Nanobody variants against an anti-sigma factor antagonist

Target, an anti-sigma factor antagonist from Actinomycetes: MSQAQLSVSRHTTADGVHVVTLAGDIDHTTADILRQALTAPDGTAPHTVADFRDVTFMDSSGINILVAANNTACSRGGWLRLAHTPTPVLDLLHIVGLDTIIPLHPTLDDALTPQTTT

Starting nanobody, numbered sequentially along the chain: AVQLQASGGGFVQPGGSLRLSCAASGFTSSIISIGWFRQAPGKEREFVSYIKISDKSTYYEDSVKGRFTISRDNSKNTVYLQMNSLRAEDTATYYCAAITFDPSLNTYEDYWGQGTQVTVSS

Predicted structure:
């Protein structure tokens, strides 16, 4: 049986958006992995998408890290967006009200769409 | 002392019903939600249902939607899970969980109760 683990991959799009792809469980044992993954690499104004497609579980450890990462991104003039939030993650975000604070998108492509069309 | 007291498990035939109860006590932080997770032997823990305390919004995992109903006693921090049309795949230990928010620390916290066993078998 698999152990509780969190896998992270990162890439940067041609437009300079940092895509962090997550797979597995987000809990107190994997929280530092998530926190490090969402740390901006160069200290610039981060434009980050966290892709949750393969996340199977999240608890309040993940919530606290997402709040902190969003606050940091916004304070630097950047942003954080979430993509592919599966039902367990989406329900948790909705329950705590974080869905009204951090933009959620059903797909990575939607999350990567430029927000300033008007 | 914070407690989440889960009860109501048992043995039932396929197609049967059970009602689980979760009584919360001893919380000093605001409870955001109370809900249920389950874990079958050799499987990962999975979300079942939550109810949000402030507005009674309910959330369900897809495989239980339409069969399970979560509700709350308005006068207490007691949450019920009515499980209808039970199937063998619903066999698991069911855990009550609460999410709280501590405004002094600006953090969310999870609390877990002891499990109650649900067995669906012919």
């Amino acid at each position: 049986m698999s152990q509780a683990q969190l896998s992270v991959s990162r890439h940067t799009t041609a437009d300079g958006v940092h895509v962090v792809t997550l797979a597995g469980d987000i809990d107190h044992t994997t929280a530092d992995i998530l926190r490090q993954a969402l740390t901006a690499p160069d200290g610039t104004a981060p434009h980050t998408v966290a892709d949750f497609r393969d996340v199977t579980f999240m608890d309040s450890s993940g919530i606290n890290i997402l709040v902190a990462a969003n606050n940091t991104a916004c304070s630097r003039g950047g942003w954080l967006r979430l993509a592919h939030t599966p039902t367990p993650v989406l329900d948790l975000l909705h329950i705590v009200g974080l869905d009204t604070i951090i933009p959620l998108h059903p797909t990575l492509d939607d999350a990567l769409t430029p927000q300033t069309t008007t | 002392a914070v407690q989440l007291q889960a009860s109501g498990g048992g043995f039932v035939q396929p197609g049967g019903s059970l009602r689980l109860s979760c009584a919360a006590s001893g919380f000093t932080s605001s409870i955001i939600s109370i809900g249920w997770f389950r874990q079958a032997p050799g499987k990962e823990r999975e979300f079942v249902s939550y109810i949000k305390i402030s507005d009674k919004s309910t959330y369900y995992e897809d495989s239980v939607k339409g069969r399970f109903t979560i509700s709350r006693d308005n006068s207490k921090n007691t949450v019920y899970l009515q499980m209808n049309s039970l199937r063998a795949e619903d066999t698991a230990t069911y855990y009550c969980a609460a999410i709280t928010f501590d405004p002094s620390l600006n953090t969310y916290e999870d609390y877990w109760g002891q499990g109650t066993q649900v067995t669906v078998s012919s």

All structures and binding outcomes described here were predicted by a model, and none was measured.

1. Y59F, I99L and Y108T, made together in the starting nanobody, were expected to reduce affinity greatly. Binder Y59 had rested against target D91, H94 and I95, hydrogen-bonding to H94. In CDR3, I99 had met target L92, while Y108 had covered target I63 and V96. The variant could not be placed reliably, and the loss could not be assigned to any one edit. The start remained the working design.

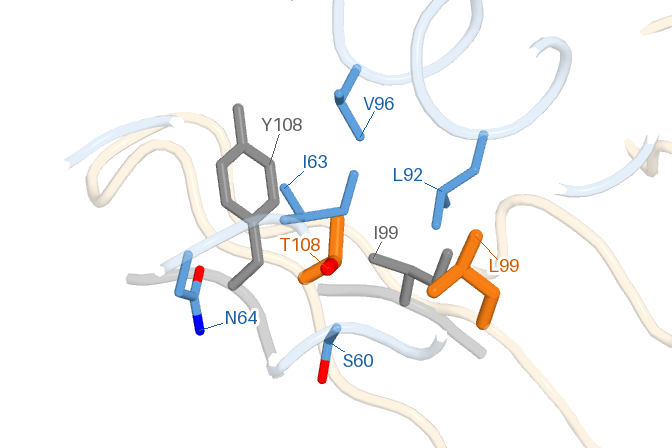
Binder edits Y108T and I99L near target S60, I63, N64, L92 and V96, with old side chains gray, new ones orange and target residues blue. Here and below, any dashes link polar atoms that lie close in one sampled model; the text goes by what most predictions agree on, which may be fewer bonds.

2. With I99V alone, the nanobody was predicted to bind more weakly, and the edit was dropped. Valine is one carbon smaller than isoleucine and may have reached target L92 less well, though there was no dependable bound structure in which to check this.

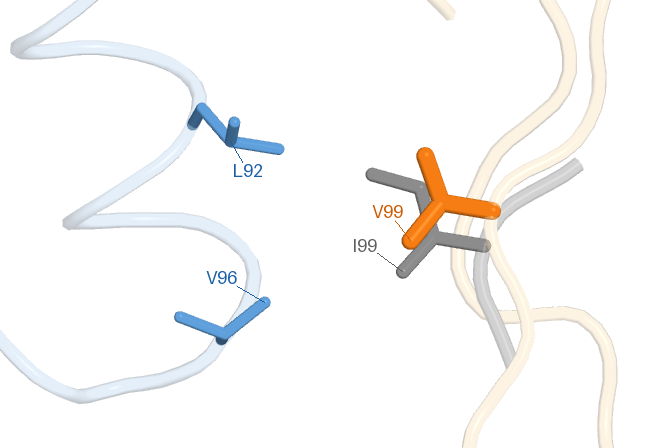
Binder edit I99V beside target L92 and V96.

3. T107E in CDR3 left predicted binding about the same. Threonine had only grazed target N64, whereas the longer glutamate lay against it, and binder E44 gained a contact with target T56. These additions brought no evident benefit, so the working design kept T107.

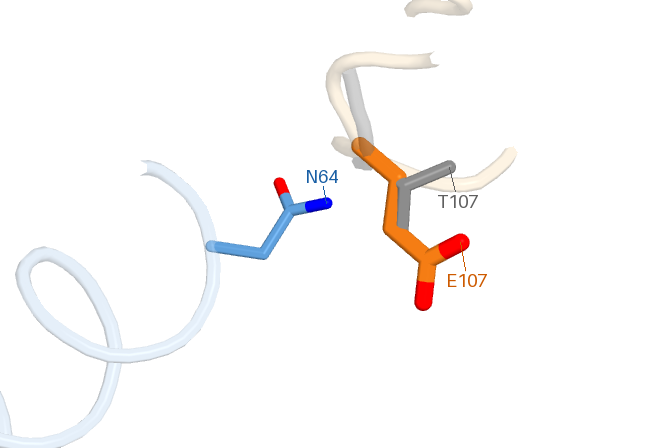
Binder edit T107E next to target N64.

4. By the model, the combination of Y50S, K52P and Y108R was far less likely to bind. In CDR2, Y50 and K52 had both pressed against target I95, with K52 also hydrogen-bonding to its backbone. Serine removed a ring, proline removed the donor for that bond, and arginine brought a charge to the position facing target I63 and V96. Any of these could have hurt. No trustworthy complex emerged, and none of the edits was kept.

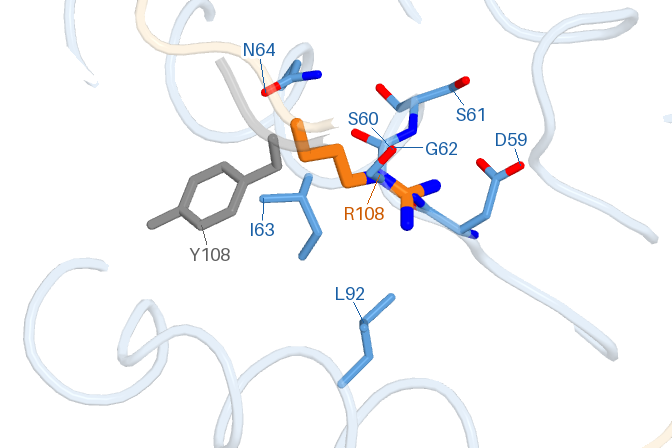
Binder edit Y108R, overlaid on the earlier design's pose, with target D59 through N64 and L92.

5. Y108F was expected to enhance affinity and entered the working design. Phenylalanine kept the ring contacts with target I63 and V96, and its backbone still hydrogen-bonded to target S60 and N64. Only the hydroxyl's bond to the backbone of target V96 disappeared. This suggested that the ring mattered more than the hydroxyl on this nonpolar patch, although the contacts did not explain the gain itself.

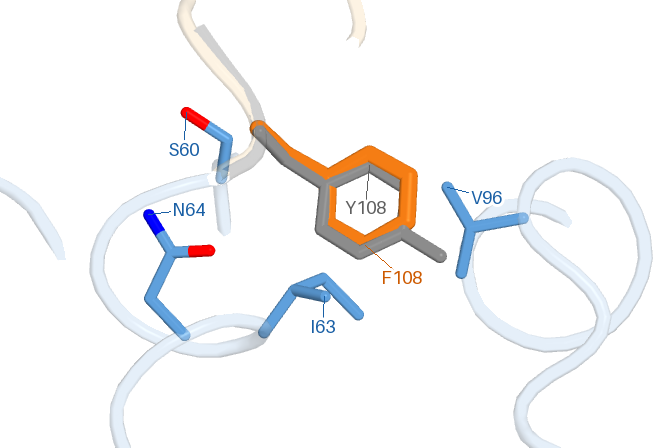
Binder edit Y108F among target S60, I63, N64 and V96.

6. I99L, T107E and F108Y together gave a variant predicted to bind more tightly, and all three were carried forward. Binder I99 had been only lightly in touch with target L92 and V96, while leucine, which branches farther from the backbone, settled against target I63. Binder E107 made fuller contact with target N64. The restored Y108 stayed on target I63 and V96, keeping the backbone bond to N64 but not the one to S60. Since T107E had been neutral and phenylalanine had outdone tyrosine, a better fit of leucine was a plausible cause, but I99L was never tested alone.

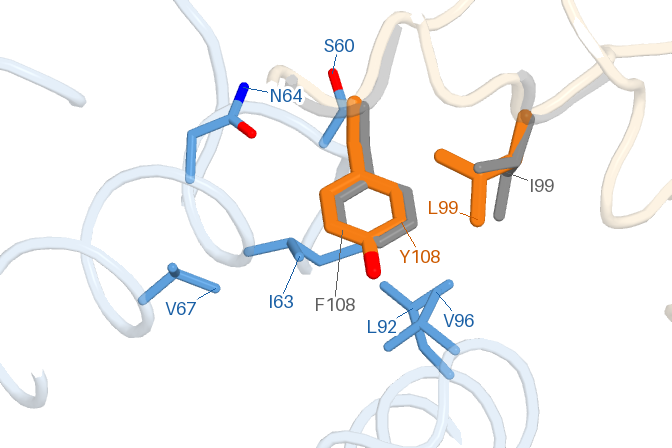
Binder edits F108Y and I99L with target S60, I63, N64, V67, L92 and V96.

7. A large drop in predicted affinity followed D110A, which was not kept. This CDR3 aspartate had sat against target D59 and S60, hydrogen-bonding to both the side chain and the backbone of S60. Alanine removed a close approach of like charges with target D59, but its methyl group cannot accept hydrogen bonds, and the model found no convincing way to dock the variant. The bonds to target S60 probably outweighed any repulsion.

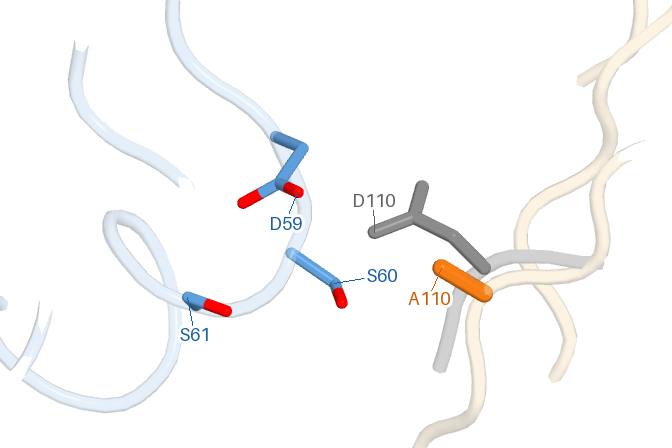
Binder edit D110A, overlaid on the earlier design's pose, beside target D59, S60 and S61.

8. Y59H in CDR2 made the nanobody much less likely to bind, by the model, so tyrosine stayed. Its ring had spanned D91, H94 and I95 on a target helix, whereas histidine only brushed D91. Other contacts went too: binder S33 with target I95, binder F47 with target P88, and binder L99 with target I63. The smaller, more polar ring seemed unable to cover the helix, perhaps letting the whole nanobody shift.

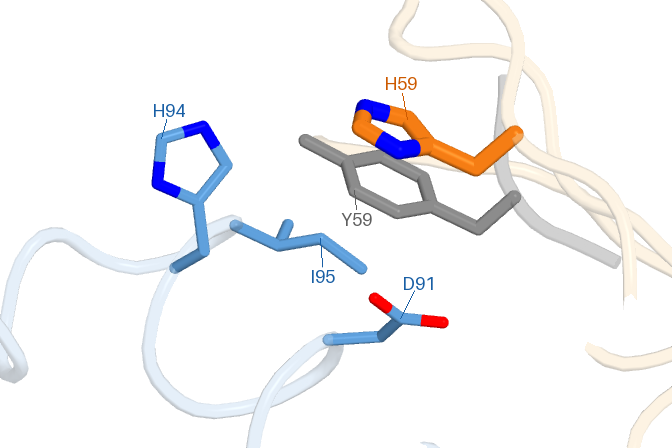
Binder edit Y59H facing target D91, H94 and I95.

9. The Y108S variant was predicted to bind far more weakly and was set aside. Tyrosine had bridged target I63 and V96 while its backbone bonded to target N64. Serine could in principle keep a backbone bond, but it is too short and polar to replace the ring. Lost nonpolar contact was the likely cause, though the variant's placement was too uncertain to show it.

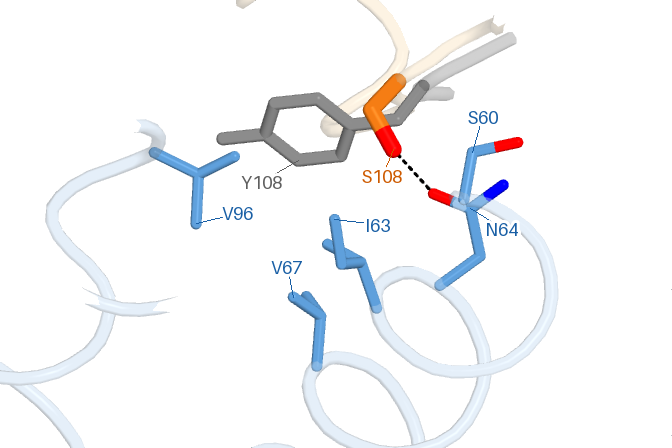
Binder edit Y108S with target S60, I63, N64, V67 and V96.

10. I32V in CDR1 made no clear difference to expected affinity and was not adopted. In the working design, isoleucine now only skimmed target I95, and valine did likewise. The extra carbon apparently contributed little.

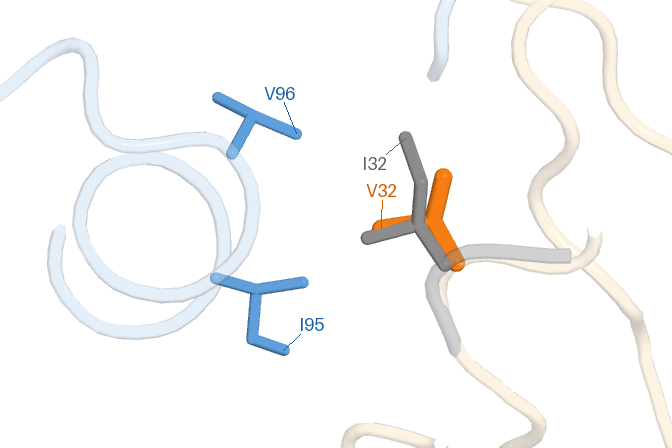
Binder edit I32V near target I95 and V96.

11. Y108R, this time alone, was expected to reduce affinity sharply, and the working design was unchanged. The model could not settle on a bound arrangement. Target I63 and V96 had offered tyrosine a hydrocarbon surface, which would do little to compensate a charged arginine for leaving water. This edit might therefore have sufficed for the loss in step 4, although that did not show the CDR2 edits there to be harmless.

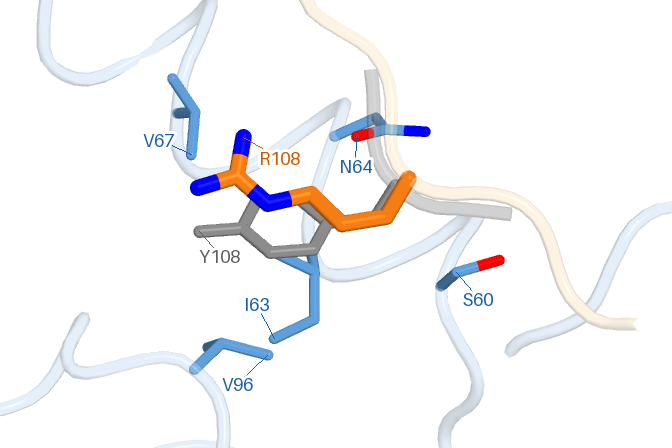
Binder edit Y108R near target S60, I63, N64, V67 and V96.

12. With T28V in CDR1, the nanobody was more likely to bind, by the model, and this became the working design. Neither threonine nor valine made a lasting contact with the target. Elsewhere, binder R45 lost its contact with target M1, and the backbone of binder D110 lost a hydrogen bond to target S60. Exchanging a hydroxyl for a methyl may have affected the loop indirectly, but the contacts did not account for the improvement.

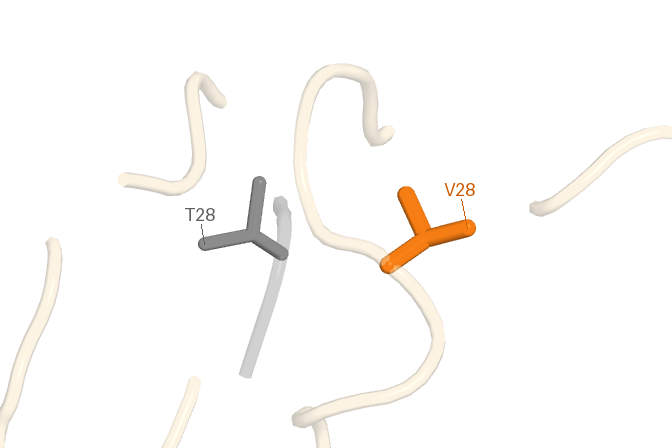
Binder edit T28V, with the old binder overlaid on the new pose and no target residue near enough to draw.

13. Predicted binding became much weaker with Y108H, which was discarded. Like tyrosine, histidine lay against target S60, I63 and V96. It kept the backbone bond to target N64 and added a side-chain bond there, but lost the backbone bond to target S60. Such modest changes hardly explained the size of the drop. A smaller, more polar ring may have suited the nonpolar patch poorly even while touching the same residues.

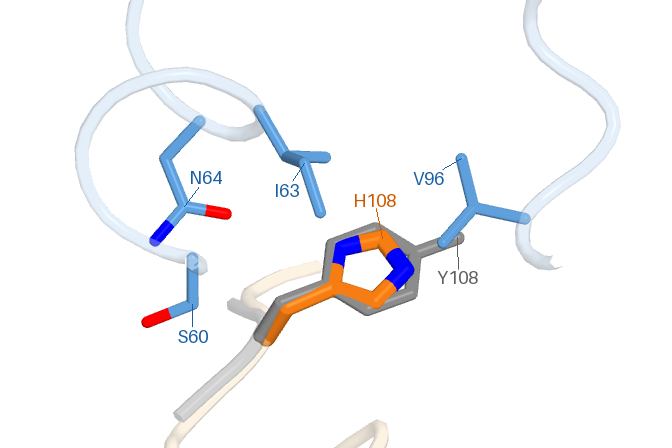
Binder edit Y108H among target S60, I63, N64 and V96.

14. Y108R, now made alongside V28, was predicted to bind far more weakly than the working design and was not kept. Tyrosine had contacted target S60, I63 and V96, with backbone bonds to S60 and N64, while the arginine variant again had no reliable placement. As in step 11, a flexible, charged side chain appeared to be a poor substitute for the ring.

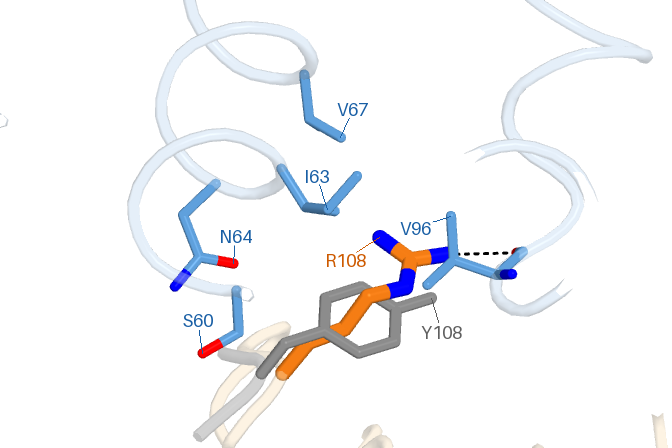
Binder edit Y108R with target S60, I63, N64, V67 and V96.

15. Y59H, repeated in the current working design, was expected to reduce affinity greatly, and Y59 was retained. Histidine this time rested against target D91 and hydrogen-bonded to it, but gave up target H94 and I95. Binder L99 again parted from target I63. Together with step 8, this suggested that broad coverage of the helix counted for more than a polar bond to one of its residues.

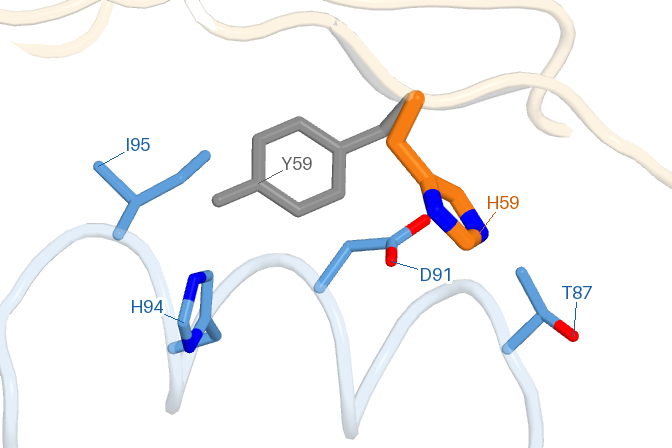
Binder edit Y59H beside target T87, D91, H94 and I95.

16. On its second test, I32V left the nanobody about as likely to bind, by the model. Either side chain made only glancing contact with target I95, consistent with a position at the rim of the interface. Isoleucine stayed.

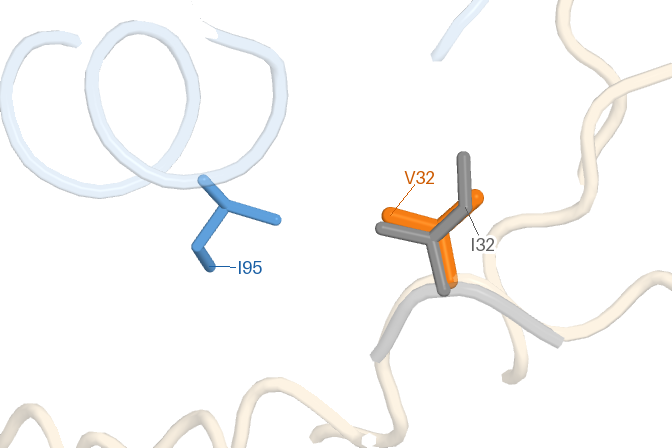
Binder edit I32V next to target I95.

17. S33L, Y50M and D110Y together were predicted to weaken binding severely, and all were dropped. S33 in CDR1 had touched target I95, Y50 in CDR2 had lain across target D91 and I95, and D110 in CDR3 had hydrogen-bonded to target S60. Leucine may have crowded the helix, methionine lacked the flat ring, and tyrosine replaced a compact carboxylate with a bulky group. Step 7 made the loss of aspartate a reasonable suspect, but no credible complex was obtained and the effects could not be separated.

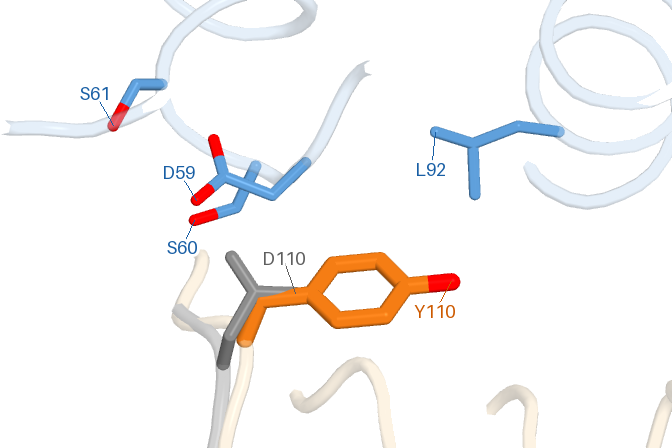
Binder edit D110Y, overlaid on the earlier design's pose, with target D59, S60, S61 and L92.

18. Expected affinity was essentially unchanged by E109Q in CDR3, and glutamate was kept. Both residues had only marginal contact with target S60. Although this position lay between binder Y108 and D110, its charge seemed to matter little.

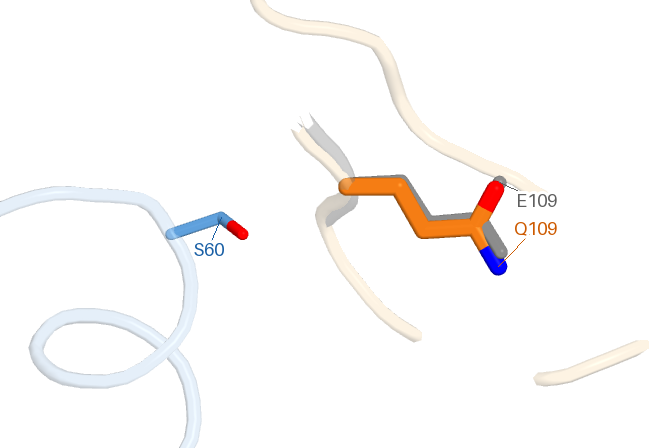
Binder edit E109Q near target S60.

19. The Y108F variant was predicted to bind about as tightly as the working design, which kept tyrosine. Phenylalanine reproduced the contacts with target S60, I63 and V96 and the backbone bonds to S60 and N64. The hydroxyl again looked dispensable, while the advantage seen in step 5 apparently depended on the surrounding sequence.

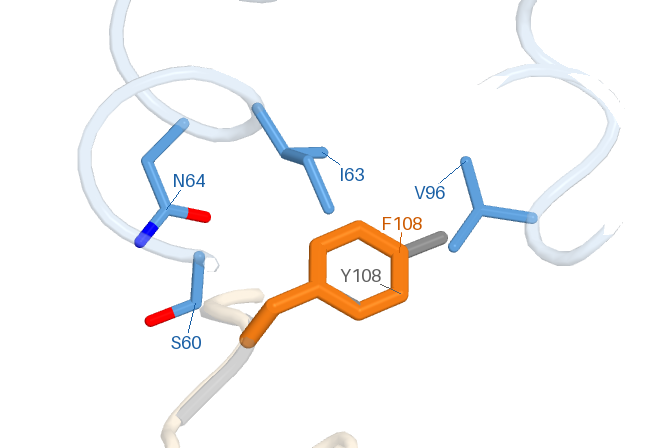
Binder edit Y108F with target S60, I63, N64 and V96.

The best design overall was the working design from step 12: AVQLQASGGGFVQPGGSLRLSCAASGFVSSIISIGWFRQAPGKEREFVSYIKISDKSTYYEDSVKGRFTISRDNSKNTVYLQMNSLRAEDTATYYCAALTFDPSLNEYEDYWGQGTQVTVSS

It differed from the start by T28V, I99L and T107E and was predicted to bind much more tightly, with moderate confidence in the modelled interface.

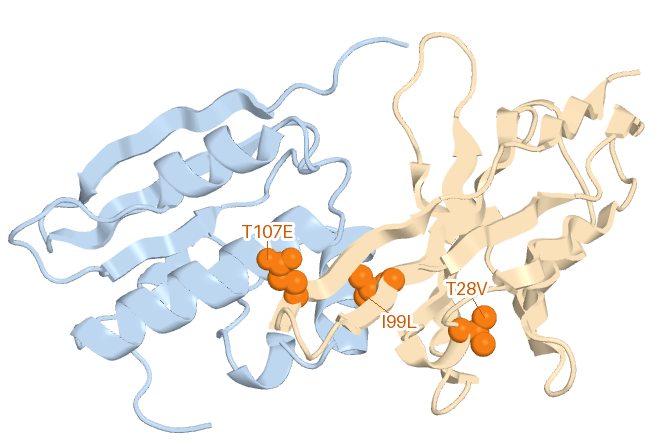
The whole final complex, with the target pale blue, the binder pale orange and the side chains changed by T28V, I99L and T107E as orange spheres.

Against this target, the predictions favored a binder that covered the nonpolar helix residues I63, V96 and I95 while hydrogen-bonding to S60 and N64. Three binder positions stood out. Position 108 needed a large, mostly nonpolar ring, either tyrosine or phenylalanine, over target I63 and V96. Position 59 favored tyrosine spanning target D91, H94 and I95. Position 110 favored aspartate bonded to target S60, despite the negative charge of target D59 nearby.

Around these, the best predicted design had L99 against target I63 and E107 against target N64, two residues that arrived together, and V28, whose benefit was unexplained. Binder S33, Y50 and K52 surrounded target I95 but were changed only in combinations, so their individual needs remained open. In the framework, the untested F37, R45 and W112 met target F57, and R45 formed a salt bridge with target D27. Conservative edits at binder positions 32 and 109 were tolerated.

The predictions argued against serine, histidine or arginine at binder position 108, histidine at 59, alanine at 110 and, less strongly, valine at 99. At both 59 and 108, they preferred keeping the larger aromatic surface to gaining a hydrogen bond through a smaller, more polar ring.